The target was a ParA family protein from Corynebacterium bovis.

Target sequence: MRIAIVNTKGGVGKTTSSIYLATAAAREGIPATIFDADTQGSASEWAGTAKADGIDLPWRVTSVTQYHLATMVGDSSEGEIQIIDCPPKDPQIVNEAIRAADFVIVPTQPTGIDMSRVWKTLEHLGDTPAAVLLTAVRLNTNLLRDAQAALDDQNVPYFDTVIAQREAIRAAMSTVPSKLFGYDDVLHEIQEEMK

Starting minibinder sequence: HLDFLDAEKYKPNDTALYDPFEEVTLDFLKEKGIDPDSKEVFAYVMEASFSIVGFKKALKKGDKELAQKHLDKLKEVIEKFFDKNSN

A model of the two together, with the target as the first chain:
């Protein structure tokens, strides 16, 4: 199964979601590969720093170009999870990633400005299955409920799982995350939808 | 300064409206020291988003008169928010 992680602005949460989702897959014994399509190379930098520190990663990361994405045709390998970590501002790479993906995750904070970016991202999705992942959520707030209501009003699918705002998520930078903070549930929601 | 609210400036399937709306909003919030994560800003942006979606739908249909009506509504939403928060 091939998953693209896409948002047109605010890269916070895209690379983190890629790493945590790959780690969740690996913990279930599913081979996972991250295709780093970001020109900043944040996922590749995460992996490179971890290896320099002697940390063995349970997933693979490979840098990809637009041409590599364009050659990703047909179905992904069964029993493997492939994750495309997209740059925020390259529409050609984003469009190729969406075309190549079986499912699109749109990470979004439940704030007005970040929510408005969802509408821009949705313009690129076409018919590809997609859902919004609400990230950096402060639990027990009306803002979360208002964000979900706004997505419902626009008939935009979103994950039942939300990713809470936690320092531990940022503190896992350049490591293998020890806790998944709901990304295992995100993986299970995608697997159920794709059945 | 709100000159992006002219339907004649946009082609069908143009995504350009989101960027100038975000830019003018962020500039105003910064100038007034308003928390962009507040409920007031959330309500404002969501109300504006309904007008933006309506504009995009009208533009895709080639209905420029309806598209301009949605931009006029968006102008009202922006001006109401800016006036309420101007001191």
């Amino acid at each position: 199964m091939r998953i693209a992680i896409v948002n047109t602005k605010g890269g916070v949460g895209k690379t983190t979601s890629s790493i945590y989702l790959a780690t969740a897959a690996a913990r279930e014994g599913i081979p996972a590969t991250i295709f780093d399509a970001d020109t900043q190379g944040s996922a590749s930098e995460w992996a490179g720093t971890a290896k320099a520190d002697g940390i063995d990663l349970p997933w693979r990361v490979t840098s990809v170009t637009q041409y590599h994405l364009a050659t990703m045709v047909g179905d992904s390998s069964e029993g493997e999870i492939q994750i495309i970590d997209c740059p925020p501002k390259d529409p050609q790479i984003v469009n190729e990633a969406i075309r190549a993906a079986d499912f699109v995750i749109v990470p979004t904070q439940p704030t007005g400005i970040d929510m408005s970016r969802v509408w821009k991202t949705l313009e690129h999705l076409g018919d590809t299955p997609a859902a919004v992942l609400l990230t950096a959520v402060r639990l027990n707030t009306n803002l979360l409920r208002d964000a979900q209501a706004a997505l419902d009003d626009q008939n935009v699918p979103y994950f039942d799982t939300v990713i809470a705002q936690r320092e531990a998520i940022r503190a896992a930078m350049s490591t293998v995350p020890s806790k998944l903070f709901g990304y295992d549930d995100v993986l299970h929601e995608i697997q159920e939808e794709m059945k | 300064h709100l000159d992006f609210l002219d339907a004649e400036k946009y082609k069908p399937n143009d995504t350009a409206l989101y960027d100038p709306f975000e830019e003018v909003t962020l500039d105003f919030l910064k100038e007034k020291g308003i928390d962009p994560d507040s409920k007031e800003v959330f309500a404002y942006v969501m109300e504006a988003s309904f007008s933006i979606v309506g504009f995009k739908k009208a533009l895709k249909k080639g209905d420029k008169e309806l598209a301009q009506k949605h931009l006029d509504k968006l102008k009202e939403v922006i001006e109401k928010f800016f006036d309420k928060n101007s001191n």

All structures and outcomes described here were computational predictions, and none was measured in an experiment.

As far as predicted binding went, the binder mutations D19->S/V45->Q were highly detrimental. In the starting design, D19 on the first helix formed a salt bridge with target K120, and V45 on the second lay against target G112 and S116. The variant could not be placed reliably on the target. Serine removed a charge and glutamine put a longer, polar chain where a compact one had fitted, so either could have been responsible. The starting design remained the current lead.

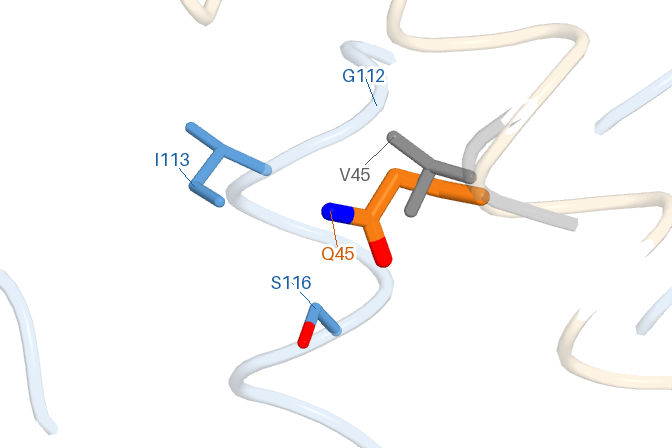
Binder mutation V45->Q beside target G112, I113 and S116, with the old side chain in gray, the new one in orange and target residues in blue. Here and below, any dashes link polar atoms that lie close in one sampled model; the discussion ignores those that don't recur across predictions.

For the D19->Y/M46->Y variant, the predicted strength of binding shrank. It gave up the acid that paired with target K120 and replaced binder M46, which rested on target M115 and A150, with a rigid ring. No dependable binding geometry emerged, so a lost charge pair and a poor steric fit were only possible explanations. Neither mutation was kept.

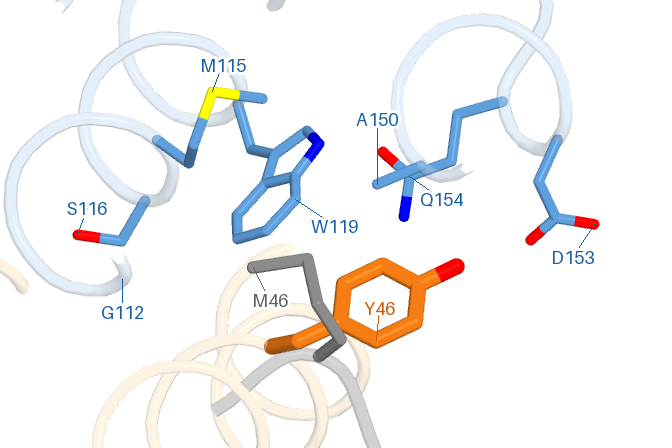
Binder mutation M46->Y among target M115, W119, A150 and Q154.

As a variant of the current lead, A7->M/A16->G was predicted to be a stronger binder. Both positions lay in a binder loop, and neither touched the target consistently before or after. Elsewhere, binder T15, K39 and M46 gained contacts with target K120, N142 and G112, respectively, while binder S49 lost its hydrogen bond to target W119. The loop may have settled differently, but the contacts offered no direct explanation. Both mutations were carried forward.

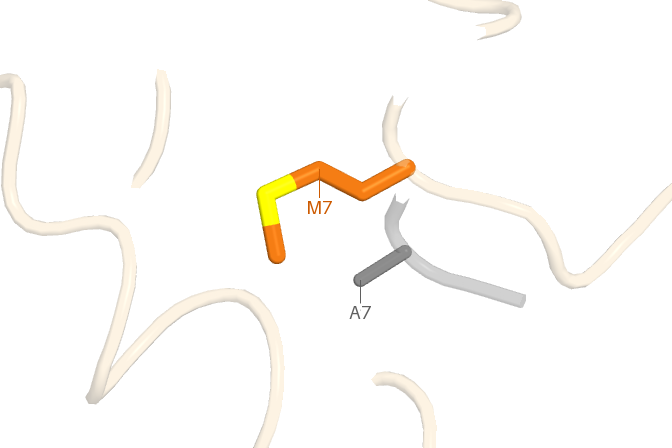
Binder mutation A7->M, with no target residue near enough to be drawn.

In terms of modelled binding, D37->N/F42->R was severely detrimental. Binder D37, in a loop, had touched target T111, while F42 on the second helix had nestled among target T111, G112, L143, D146 and A147. The variant had no trustworthy placement. Burying arginine in a site suited to a nonpolar ring was a plausible cost, although the two mutations were not separated. The current lead was retained.

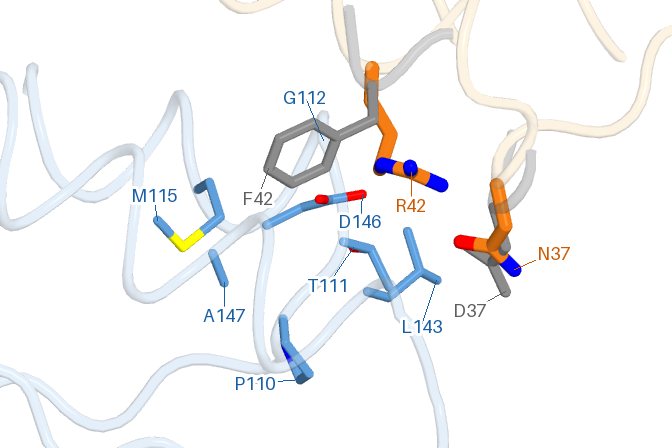
Binder mutations D37->N/F42->R, overlaid on the earlier design's pose, near target T111, G112, L143, D146 and A147.

With S49->V/K56->N, the computed strength of binding grew substantially. Both positions sat on the binder's second helix. S49 had touched only target W119, whereas valine reached target S116 as well, probably offering a better nonpolar surface beside the indole ring. Binder K56 had only grazed target E123, but the shorter asparagine lay against it and formed a hydrogen bond. Together these gains apparently outweighed the loss of a salt bridge from binder K60 to target E123 and of the contact between binder M46 and target G112. This variant became the current lead.

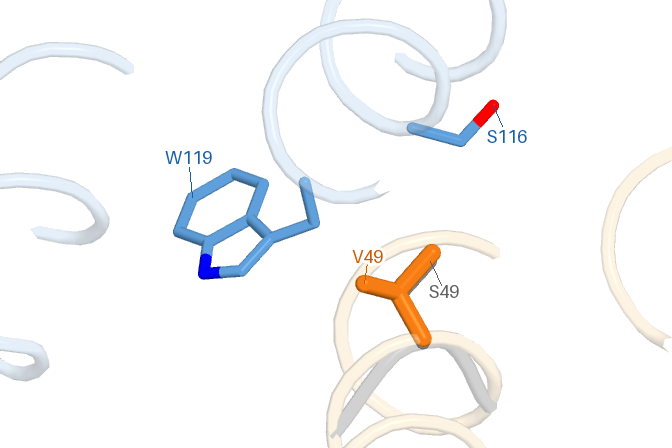
Binder mutation S49->V beside target S116 and W119.

Relative to that lead, Y18->E/E22->I was expected to be a much weaker binder. On the binder's first helix, Y18 had spanned target W119, K120 and E123 and hydrogen-bonded to the last of these, whereas glutamate touched only target R117. Isolatine aside from shape could not replace the charge of binder E22: it kept the contact with target I113 but lost the salt bridge to R117. Both the ring and the charge pair may have mattered, and the variant was dropped.

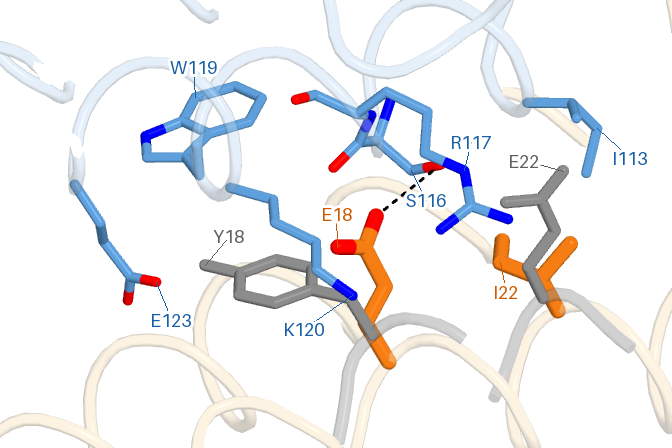
Binder mutations Y18->E/E22->I facing target I113, R117, W119, K120 and E123.

As far as predicted binding went, K61->E/N85->H was beneficial. These positions, on the binder's second and third helices, made no lasting contact with the target in either form. The charge reversal might have altered longer-range electrostatics, but the contacts did not account for the gain. Both mutations joined the current lead.

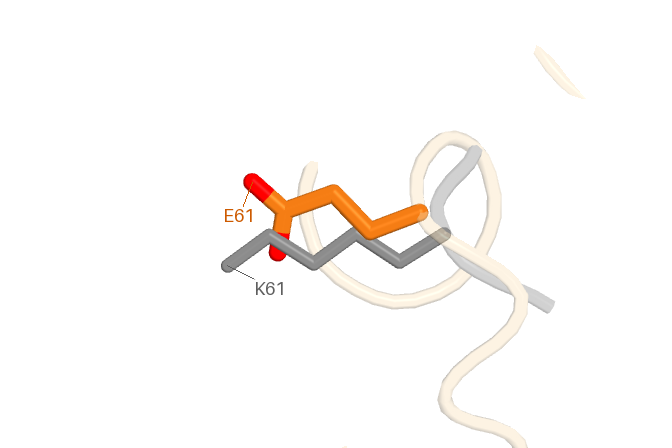
Binder mutation K61->E, with no target residue close enough to appear.

For Y18->L/F50->W, the predicted strength of binding shrank sharply. Leucine at binder position 18 still met target W119 and K120, but lost both the contact and the hydrogen bond with target E123. Binder F50 had touched target W119 and Q154, while tryptophan kept only Q154. Nearby, binder T15 traded target E123 for K120 and lost its hydrogen bond to target H124. Hydrophobic character alone thus seemed insufficient at this pair of positions, and the current lead stood.

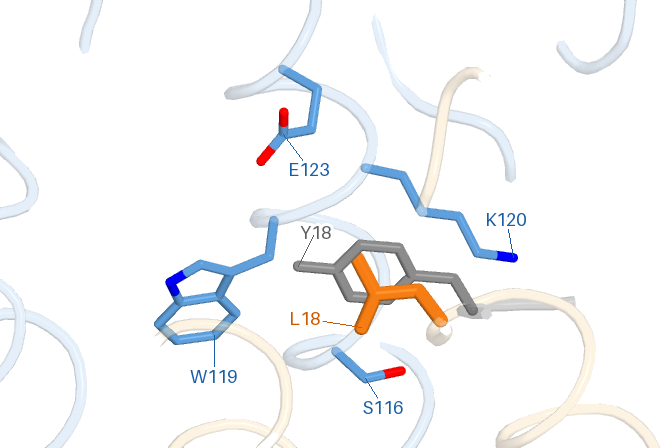
Binder mutation Y18->L beside target S116, W119, K120 and E123.

As a variant of the current lead, F42->H/M46->Q was modelled as a far weaker binder. Binder F42 had occupied the patch around target L143 and A147, and binder M46 had covered target M115, W119 and A150. The replacements were similar in size but more polar, and no reliable complex was obtained. This suggested that filling the space was not enough without nonpolar surface. The variant was set aside.

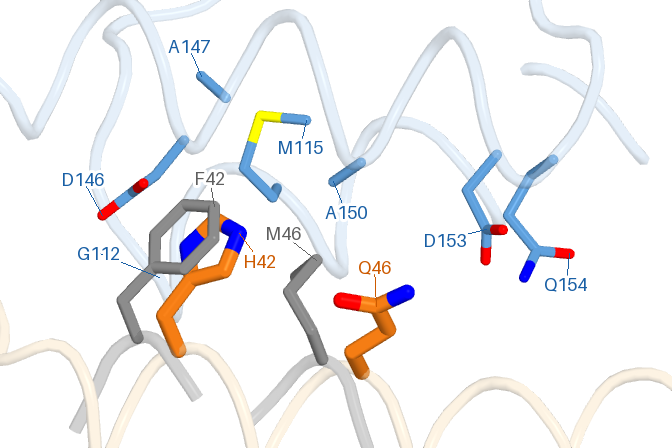
Binder mutations F42->H/M46->Q near target G112, M115, D146, A147 and A150.

For computed binding, L5->F/N56->R was detrimental. Binder position 5, in a loop, had no persistent target contact with either side chain. Arginine at binder position 56 replaced the hydrogen bond to target E123 with a salt bridge, and binder K60 also paired with E123, while binder T15 lost its hydrogen bond to target H124. The added charge pairs may not have repaid the cost of ordering and desolvating long side chains, though an effect of the loop mutation could not be excluded. Neither was adopted.

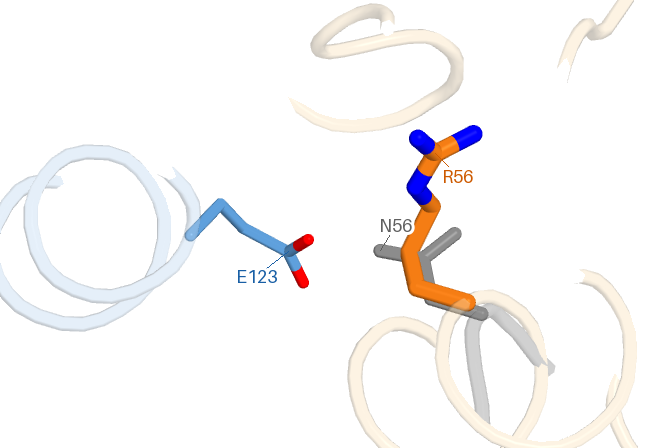
Binder mutation N56->R next to target E123.

In the Y18->D/D19->Y variant, the expected strength of binding fell steeply. Aspartate at binder position 18 touched only target K120, giving up W119 and E123, and tyrosine at position 19 merely brushed the lysine with which D19 had formed a salt bridge. The ring and the acid were both still present, so their exact placement on the helix appeared to matter. The current lead was unchanged.

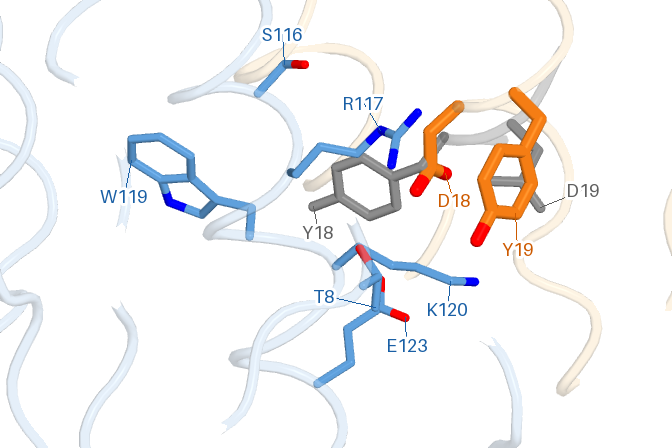
Binder mutations Y18->D/D19->Y opposite target R117, W119, K120 and E123.

Compared with the current lead, L26->I/F50->W was predicted to bind more weakly. Isoleucine on the binder's first helix preserved the contact with target I113, and this time tryptophan retained both target W119 and Q154. Target A150 changed partners, from binder M46 to binder F42. The larger ring or the branched isoleucine may have shifted the fit, but such similar contacts left the cause unclear. The variant was not kept.

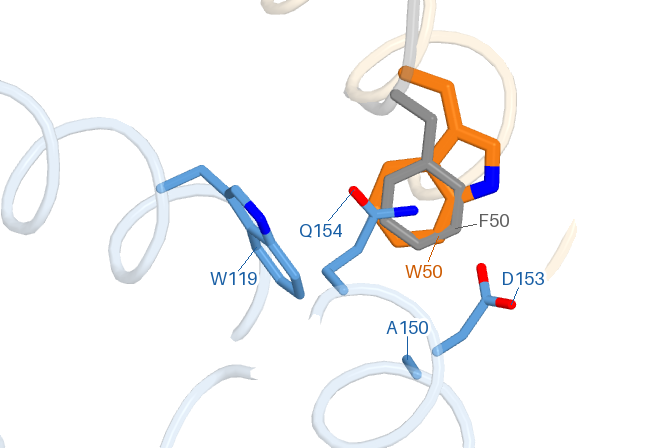
Binder mutation F50->W among target W119, A150, D153 and Q154.

Where modelled binding was concerned, E22->D/M46->V was strongly detrimental. Each mutation preserved the general chemistry while shortening the side chain. Binder E22 had reached target I113 and R117, and binder M46 had extended to target M115, W119 and A150. Insufficient reach was a reasonable inference, although the variant's position was too uncertain to show which contacts failed. The current lead stayed in place.

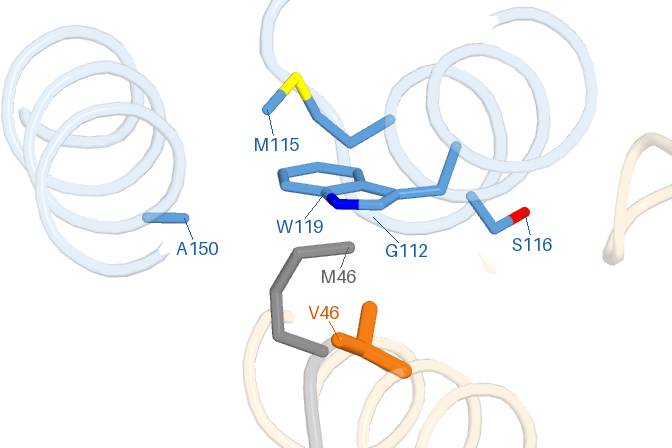
Binder mutation M46->V, overlaid on the earlier design's pose, near target M115, W119 and A150.

For the F42->N/M46->S variant, the computed strength of binding shrank greatly. Smaller polar residues replaced the two binder side chains that had covered the target surface formed by M115, L143, A147 and A150. Again no convincing arrangement of the complex was found, consistent with a need for hydrophobic bulk on these neighbouring helical turns. Both mutations were discarded.

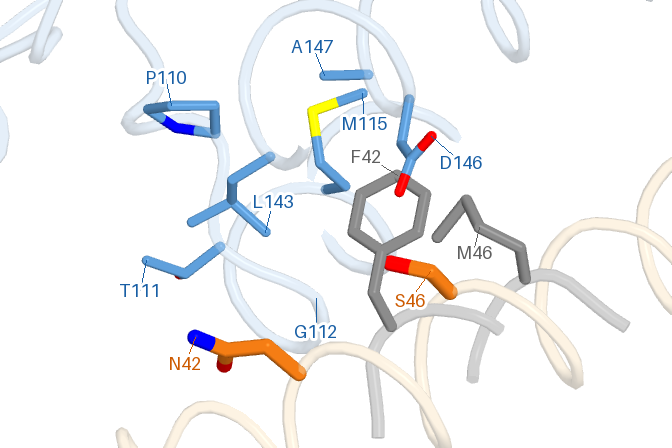
Binder mutations F42->N/M46->S near target T111, G112, M115, L143 and A147.

As a variant of the current lead, F42->T/N56->K was predicted to be a much weaker binder. Threonine hydrogen-bonded to the backbone of target G112 but lost the broad packing of the phenylalanine. Lysine still touched target E123, without the asparagine's hydrogen bond. Binder K39 also lost a salt bridge to target D146, and binder F50 parted from target W119. The new backbone bond seemed too little to offset these losses, and the variant was not carried forward.

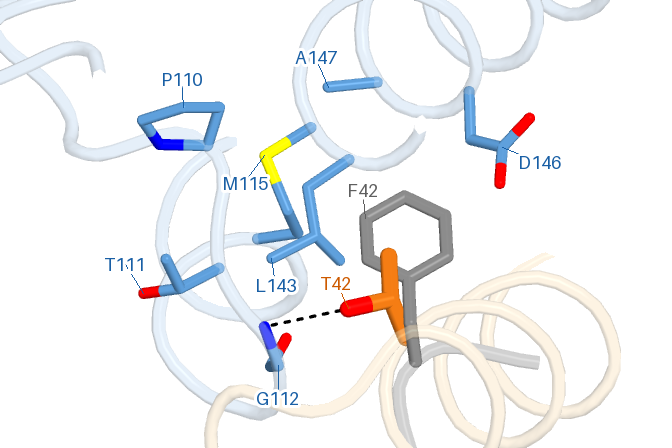
Binder mutation F42->T beside target T111, G112, L143, D146 and A147.

As far as expected binding went, V49->M/N56->E was highly detrimental. Methionine met target S116 and W119 as valine had. Glutamate formed a salt bridge with target K120 but sat close to the like charge of target E123. Although binder D19 gained a salt bridge to target R117, binder Y18 and T15 lost their hydrogen bonds to target E123 and H124, respectively. Repulsion around E123 was a likely contributor, with crowding by methionine also possible. The current lead was retained.

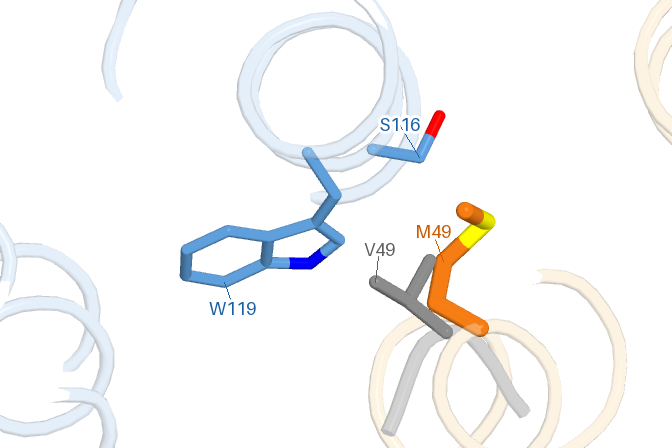
Binder mutation V49->M against target S116 and W119.

The best design overall carried A7->M/A16->G/S49->V/K56->N/K61->E/N85->H. It was predicted to bind far better than the starting design, with a confidently modelled interface.

Final sequence: HLDFLDMEKYKPNDTGLYDPFEEVTLDFLKEKGIDPDSKEVFAYVMEAVFSIVGFNKALKEGDKELAQKHLDKLKEVIEKFFDKHSN

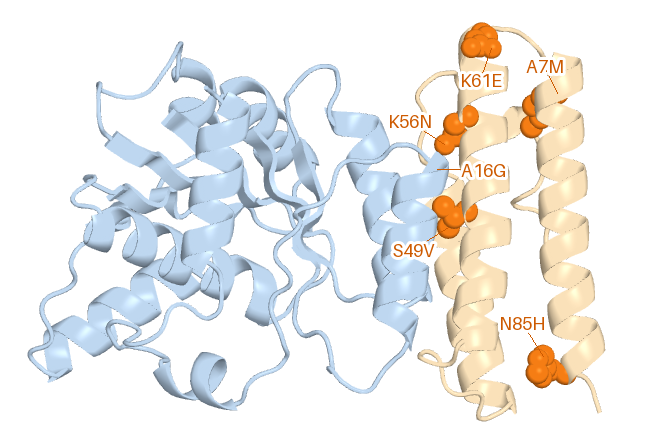
The whole final complex, with the target in pale blue, the binder in pale orange and the side chains that differ from the start as orange spheres.

Taken together, the predictions favored a nonpolar face on the binder's second helix: phenylalanine at 42 against target G112, L143 and A147, methionine at 46 across target M115 and A150, compact valines at 45 and 49, and phenylalanine at 50, with V49, F50 and V53 gathered around target W119. On the first helix they favored tyrosine at 18, whose ring and hydroxyl suited target W119 and E123, acids at 19 and 22 facing target K120 and R117, and leucine at 26 beside target I113. At binder position 56, a short, neutral hydrogen-bonding partner for target E123 fared best. Because mutations came in pairs, each of these preferences remained an inference. The predictions argued against polar or smaller residues at binder positions 42 and 46, removal of the tyrosine or either acid on the first helix, tryptophan at 50, and a negative charge beside target E123.